The target is a lipocalin-like domain-containing protein from Flavobacterium.

Target sequence: MVACSSTDGNDSGKNSVTDNYFNPPTWIQGTWKEDTTGAILIFTTNDIKYSFNNNTTSFSREITKFSYDYPQQISSTSNLYIVDFTQGLKGTLVRFNFVNESGTKIKSQGYLAGNYTKQ

Starting antibody Fv, with each chain numbered sequentially: VH: QVQLVQSGAEVKKPGASVKVSCKASGYTSNLYEMHWVRQAPGQGLEWMGEIDFLFGDTNYNEKFKSRVTMTRDTSTSTVYMELSSLRSEDTAVYYCARVDFFAPTALWGQGTTVTVSS VL: DIQMTQSPSSLSASVGDRVTITCRASQGISSKLAWYQQKPGKAPKLLIYSASRLATGVPSRFSGSGSGTDFTFTISSLQPEDIATYYCQQLNSPPYTFGQGTKLEIK

Predicted starting complex, target first:
């Protein structure tokens, strides 16, 4: 289930174009399974999703629902994808930090840490 | 509607251990921390620690670190707090509080009274 | 550890009064502060988060302000149902300490 913000109820302060909360680079797009737990990361052109135990979370949808801050892309290279956002009661800085290990392997060194294999 | 239901009241002797459970009923995300907070009779709130539900990582208040253990069972949506080597000053109401990853909310259980007396 | 000092420890006020409670952190916590209401025999209830943001379903007579070390909680017009003990909690770094509480009573 993908929650695109194209229909959000608050367009004040946003560009007229559908700005994305996430812009995953081409090399990470697709479905990835964590080698130990079997958890699933899904990257689309505009979303990061996490699935475990039949519970799937769209980060774009959840951030749209509750976020006060737009995510900040820190890095997007052929080898590295880093995005920061602040969320929740504690105002915690959450960092996604994904490293391209090979065309079939990535590593998360930030939130949802682990070693993932392309499906 | 998510609710947190804690295990029932406990009466313990000094030196014993107590294990309090906190079960989420209703459908809920796995992306949250469970915090444990206690309140002695007539006293304020004291933060004991937290456990990340998905990963099981814990962070304990140093005051309790040698005596507290927090665990979770993802298959039953239940979190546990165990306090060992009980003393009379551990008499308190023990609360679990769910802190959601996304929503700026804190959902509290009903509390579990633990009485430690000789 | 970050110490949270609430003032006053108790307070009596009349219905309709403006009530102010303060909370001071022993070191900077930016705006990472929550306010809770607790009635006897009940769990705490979140009223304010991020120092100034109203939690869902909380009446607009409740408000919060401040950043850094000095924080204020206000009830603009006290109602009978506001009788409770109020706590601040810093959420900047663990241990996530609470203030000592402020017991609010009606005169």
């Amino acid at each position: 289930m993908v929650a695109c913000s194209s229909t959000d109820g608050n367009d004040s302060g946003k560009n007229s174009v559908t700005d994305n909360y996430f812009n995953p680079p081409t090399w990470i797009q697709g479905t990835w399974k964590e080698d130990t737990t079997g958890a699933i990361l899904i990257f689309t052109t505009n979303d990061i999703k996490y699935s475990f135990n039949n519970n799937t979370t769209s980060f774009s949808r959840e951030i749209t629902k509750f976020s006060y801050d737009y995510p900040q892309q820190i890095s997007s290279t052929s080898n590295l994808y880093i995005v920061d956002f602040t969320q929740g009661l504690k105002g915690t800085l959450v960092r996604f930090n994904f490293v391209n290990e090979s065309g079939t392997k990535i590593k998360s060194q930030g939130y949802l840490a682990g070693n993932y294999t392309k499906q | 509607q998510v609710q947190l239901v804690q295990s029932g009241a406990e009466v313990k002797k000094p030196g014993a251990s107590v294990k309090v459970s906190c079960k989420a009923s209703g459908y809920t995300s796995n992306l949250y921390e469970m915090h444990w907070v206690r309140q002695a009779p007539g006293q304020g709130l004291e933060w004991m620690g937290e456990i990340d539900f998905l990963f099981g990582d814990t962070n304990y208040n140093e005051k309790f670190k040698s005596r507290v253990t927090m665990t979770r069972d993802t298959s039953t949506s239940t979190v546990y707090m165990e306090l060992s080597s009980l003393r009379s000053e551990d008499t308190a109401v023990y609360y679990c509080a769910r802190v959601d990853f996304f929503a700026p909310t804190a959902l509290w259980g009903q509390g579990t009274t633990v009485t430690v007396s000789s | 550890d970050i110490q949270m000092t609430q003032s006053p420890s108790s307070l009596s006020a009349s219905v309709g009064d403006r009530v102010t409670i303060t909370c001071r952190a022993s070191q900077g916590i930016s705006s990472k502060l929550a306010w809770y209401q607790q009635k006897p025999g009940k769990a705490p209830k979140l009223l304010i988060y991020s120092a100034s943001r109203l939690a869902t379903g909380v009446p607009s007579r409740f408000s919060g302000s401040g950043s850094g070390t000095d924080f204020t909680f206000t009830i603009s017009s006290l109602q009978p149902e506001d009788i409770a003990t109020y706590y601040c909690q810093q959420l900047n770094s663990p241990p996530y300490t609470f203030g000592q509480g402020t017991k609010l009573e009606i005169k």

All structures and effects described here are computed predictions, with no binding measurements behind them.

Trial 1 changed heavy N to L at position 30, L to F at 31 and T to S at 105. Predicted binding improved, and this became the baseline. In CDR-H1, L30 packed against target F52 and N55, which the asparagine had only grazed. L31 had rested on target T57, while F31 also reached Y50, F59, Y111 and L112. Covering this largely aromatic patch probably helped, though no mutation was tested alone. Position 105, in CDR-H3, stayed marginal.

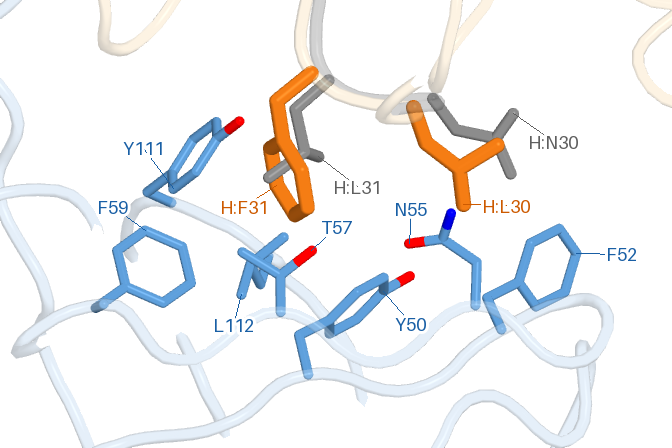
Heavy L31F and N30L, old side chains in gray and new in orange, with target Y50, F52, N55, T57, F59, Y111 and L112 in blue. Each close-up shows one of several predicted models, with close polar atoms joined by dashes; the description keeps to bonds found in a majority of the models.

Trial 2 changed heavy S to R at position 29, and predicted binding improved. The serine had only brushed target N55, whereas the long, positive arginine formed a salt bridge with E62 on the target's helix, the likely source of the gain. R29 joined the baseline.

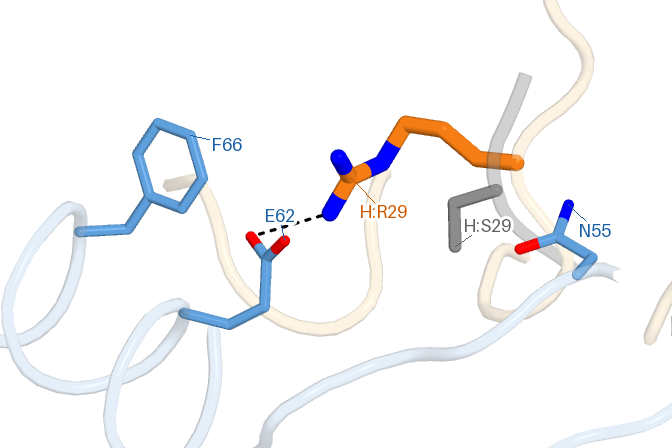
Heavy S29R with target N55, E62 and F66.

Trial 3 combined heavy R to F at position 29, D to T at 57 and A to G at 103. Predicted binding was reduced. F29 lay against target E62 but could not pair with its charge, and G103 lacked the methyl group that had packed on target F66. Either loss could have mattered. Heavy position 57 had no steady contact in either form.

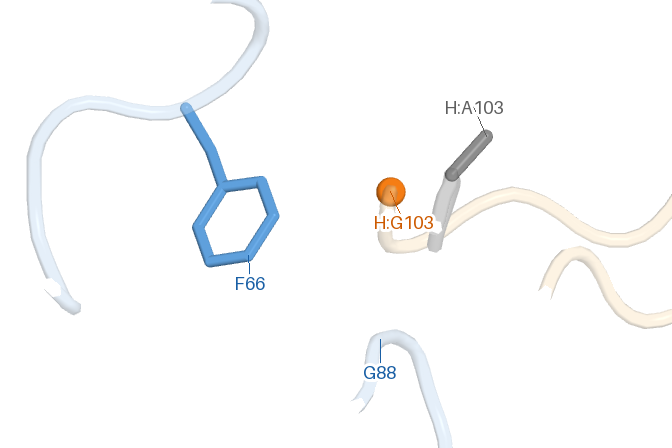
Heavy A103G with target F66 and G88.

In trial 4, light R to Y at position 53 left predicted binding essentially unchanged. This CDR-L2 arginine had only skimmed target Y68, and the tyrosine found no lasting partner, so there was apparently little to lose. The baseline kept R53.

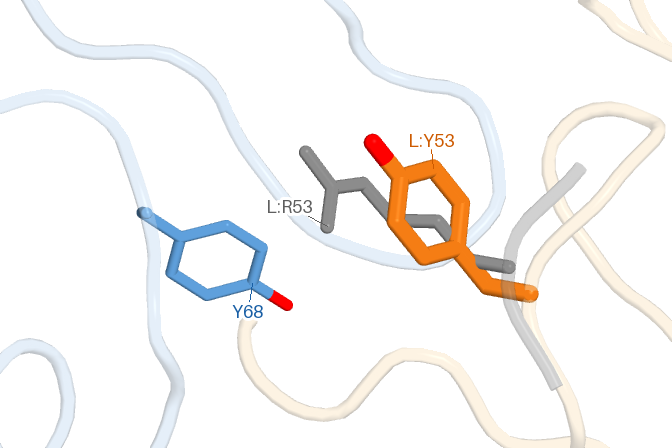
Light R53Y with target Y68.

Trial 5 introduced heavy F to W at position 101, heavy S to K at 105 and light R to Q at 53. The set reduced predicted binding. W101 kept the phenylalanine's contacts with target F85, Q87, V94 and Y111, and K105 gained one with F66, while light Q53 had none. Heavy F102 lost its backbone hydrogen bond to target G88. The bulkier ring may have nudged CDR-H3, but the contacts gave no clear cause.

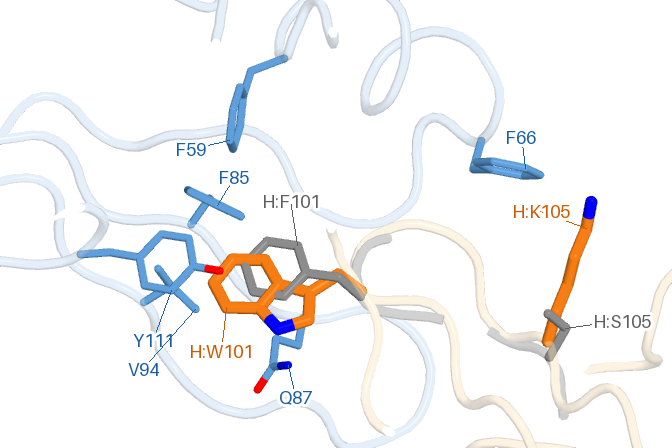
Heavy F101W and S105K with target F66, F85, Q87, V94 and Y111.

Trial 6 made heavy F to N at position 101, heavy A to N at 103 and light R to L at 53. Predicted binding was greatly reduced. Small, polar N101 still met target Q87 but gave up F85, V94 and Y111, and N103 no longer sat firmly on F66. Light L53 gained packing on target Y68, which probably could not offset so much lost hydrophobic contact.

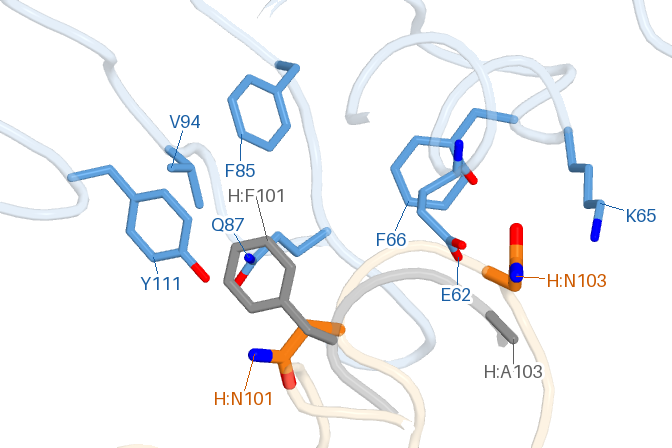
Heavy F101N and A103N with target F66, F85, Q87, V94 and Y111.

Trial 7 changed heavy V to L at position 99, A to M at 103 and P to S at 104, and predicted binding was sharply reduced. M103 stayed on target F66, but S104 lost the proline's contact there, and L99 loosened from target L89. Proline also restricts the backbone, so removing it may have unsettled CDR-H3.

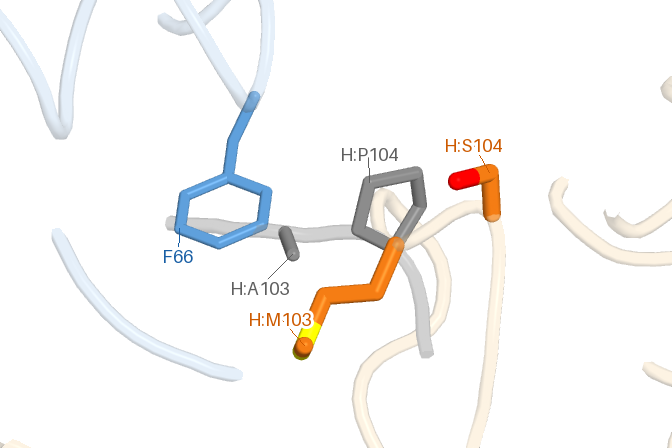
Heavy A103M and P104S with target F66, the old binder laid onto the new pose.

Trial 8 changed heavy R to Y at position 29, L to N at 30 and F to M at 31. A large reduction in predicted binding followed. The salt bridge to target E62 disappeared, N30 made only glancing contacts, and M31 held target T57 and Y111 without Y50, F59 or L112. CDR-H1 seemed to lose its grip at all three positions.

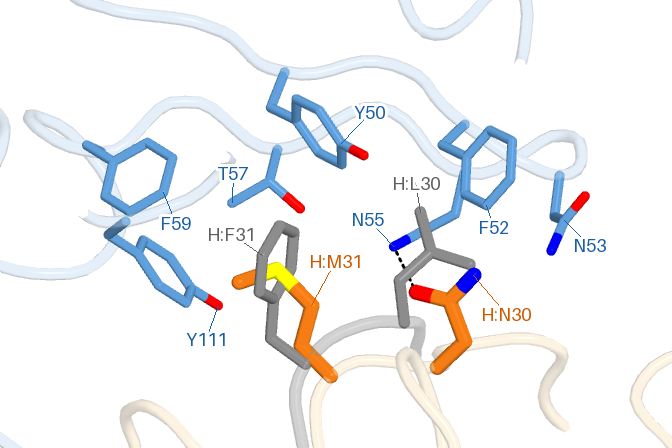
Heavy F31M and L30N with target Y50, F52, N55, T57, F59 and Y111.

Trial 9 brought heavy F to I at position 55, heavy A to K at 103 and light A to G at 55. Predicted binding improved, and all three entered the baseline. In CDR-H2, the smaller I55 kept target Y111 but released L112. K103 packed on target F66 as alanine had, and light position 55 remained out of contact.

Elsewhere, heavy D52 and E33 gained hydrogen bonds to target Y111 and Q87 respectively, and heavy V99 reached K90. Heavy F102 lost target T57 and its backbone bond to G88. A modest resettling of the interface may explain the gain, but no single mutation could be credited.

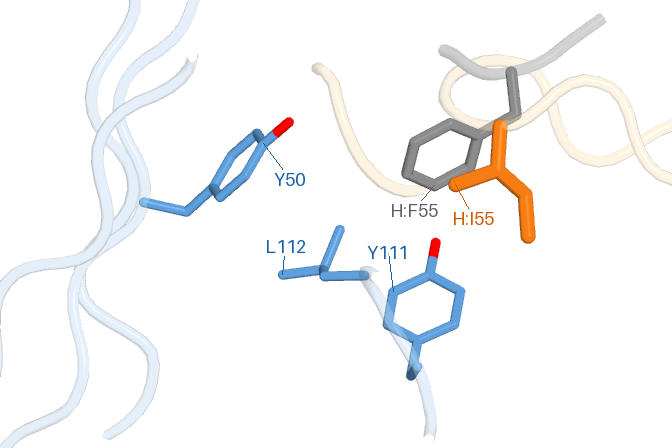
Heavy F55I with target Y50, Y111 and L112.

In trial 10, heavy F to H at position 102 greatly reduced predicted binding. The phenylalanine had nestled among target F59, E62, I63 and F85. The histidine lay against S67 and Y68 instead, and the whole pose shifted, pulling heavy L30 and F31 off target Y50. This mostly hydrophobic site apparently suited the more polar ring poorly, suggesting that F102 was an anchor.

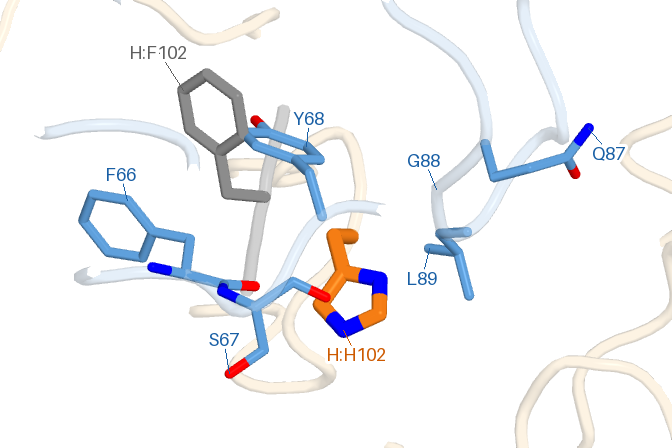
Heavy F102H with target F66, S67, Y68, Q87, G88 and L89, the old binder laid onto the new pose.

Trial 11 combined heavy F to W at position 31, heavy P to L at 104 and light Y to Q at 49. Predicted binding was much reduced. W31 hydrogen-bonded to target Y111 and reached E62 and F85, but left Y50, T57 and L112, perhaps because the larger ring did not fit the same spot. L104 lost target F66, while light Q49, in the framework, stayed on L89.

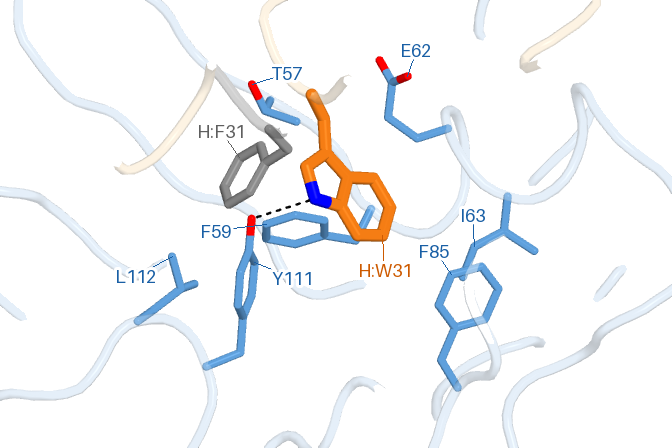
Heavy F31W with target T57, F59, E62, F85, Y111 and L112.

Trial 12 made heavy F to M at position 31, heavy F to Y at 102 and light S to N at 50. Predicted binding was heavily reduced, and the complex could not be modelled reliably, so the new contacts were unknown. Light S50 had been peripheral, which makes altering both well-packed phenylalanines the likelier cause.

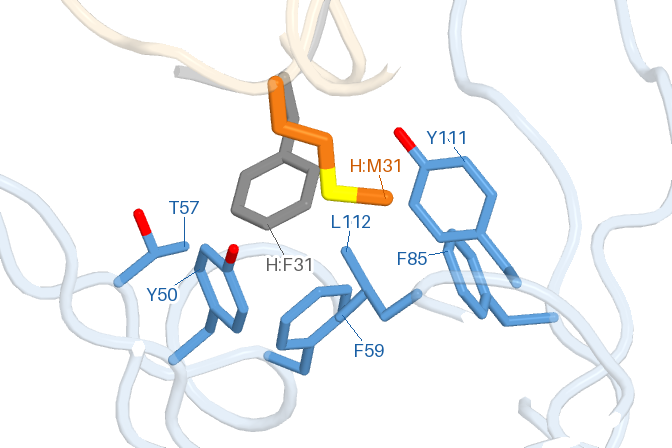
Heavy F31M, laid onto the earlier design's pose, with target Y50, T57, F59, F85, Y111 and L112.

Trial 13 changed heavy R to K at position 29, which reduced predicted binding. Lysine kept the charge but lost the salt bridge to target E62 and made no steady contact. Arginine's longer reach and broader charged group probably mattered.

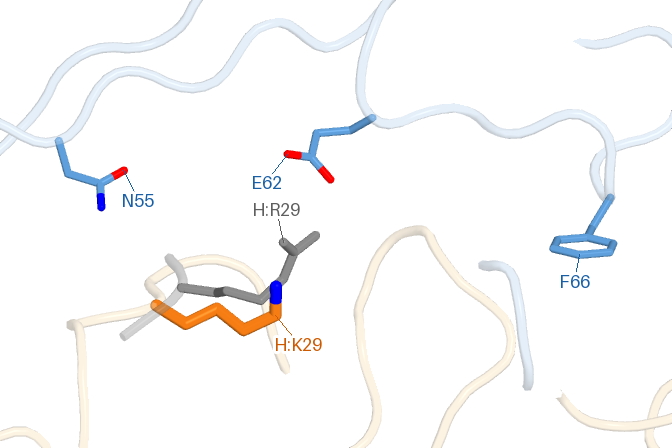
Heavy R29K with target N55, E62 and F66.

Trial 14 changed heavy L to I at position 54, I to P at 55 and P to M at 104. Together they strongly reduced predicted binding. I54 stayed on target Y50, but P55 left Y111, and heavy D52 lost its hydrogen bond to that tyrosine. M104 traded target F66 for Y68 and G88. Moving prolines into and out of two loops may have distorted both.

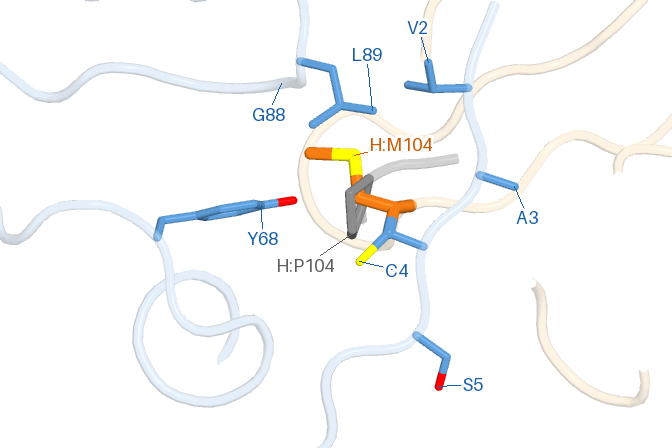
Heavy P104M with target Y68, G88 and L89.

Trial 15 introduced heavy L to F at position 30, heavy F to Y at 101 and light K to R at 32. Predicted binding was reduced. Y101 preserved the phenylalanine's contacts, and light R32, in CDR-L1, hydrogen-bonded to the backbone of target K90 as well as G91. F30, however, swapped target Y50 for F52, and heavy F31 lost target L112.

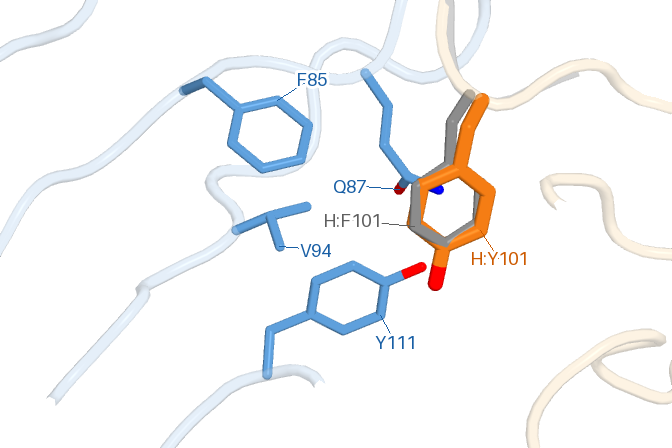
Heavy F101Y with target F85, Q87, V94 and Y111.

Trial 16 tested heavy L to F at position 30 alone, and predicted binding was reduced. The ring again left target Y50, packing on F52, N53 and N55. Heavy F31 lost target L112, and heavy D52 lost its bond to Y111. The extra bulk probably displaced nearby contacts, and could account for the reduction in trial 15.

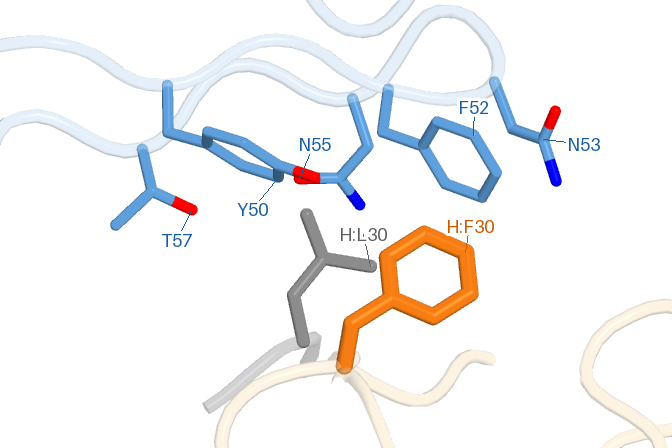
Heavy L30F with target Y50, F52, N53, N55 and T57.

The best design was the baseline from trial 9, with a confidently modelled interface and greatly improved predicted binding over the start. It carried heavy R29, L30, F31, I55, K103 and S105, plus light G55.

Final sequence: VH: QVQLVQSGAEVKKPGASVKVSCKASGYTRLFYEMHWVRQAPGQGLEWMGEIDFLIGDTNYNEKFKSRVTMTRDTSTSTVYMELSSLRSEDTAVYYCARVDFFKPSALWGQGTTVTVSS VL: DIQMTQSPSSLSASVGDRVTITCRASQGISSKLAWYQQKPGKAPKLLIYSASRLGTGVPSRFSGSGSGTDFTFTISSLQPEDIATYYCQQLNSPPYTFGQGTKLEIK

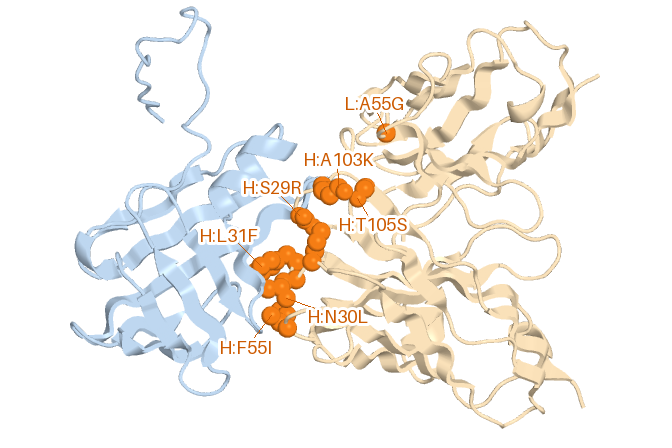
The final complex, target in pale blue and binder in pale orange, with side chains that differ from the start as orange spheres.

For this target, the predictions favor three heavy-chain phenylalanines on largely hydrophobic surface: F31 on target Y50, F59, Y111 and L112, F101 on F85, V94 and Y111, and F102 on F59, I63 and F85. They also favor arginine at heavy 29 to reach target E62, and a medium-sized leucine at heavy 30. Single mutations support the choices at 29, 30 and 102, while the evidence for 31 and 101 came from combinations.

Around these, the best model paired heavy E33 and E50 with target K90 and packed heavy V99 and light L46 and Y49 on L89, though none was tested alone. Light 53 accepted tyrosine without benefit.

The predictions argue against histidine at heavy 102, lysine at 29 and phenylalanine at 30. More tentatively, they discourage larger or more polar replacements for the three phenylalanines, methionine at heavy 31, and any replacement of heavy P104, since every variant lacking that proline lost its contact with target F66 and fared far worse.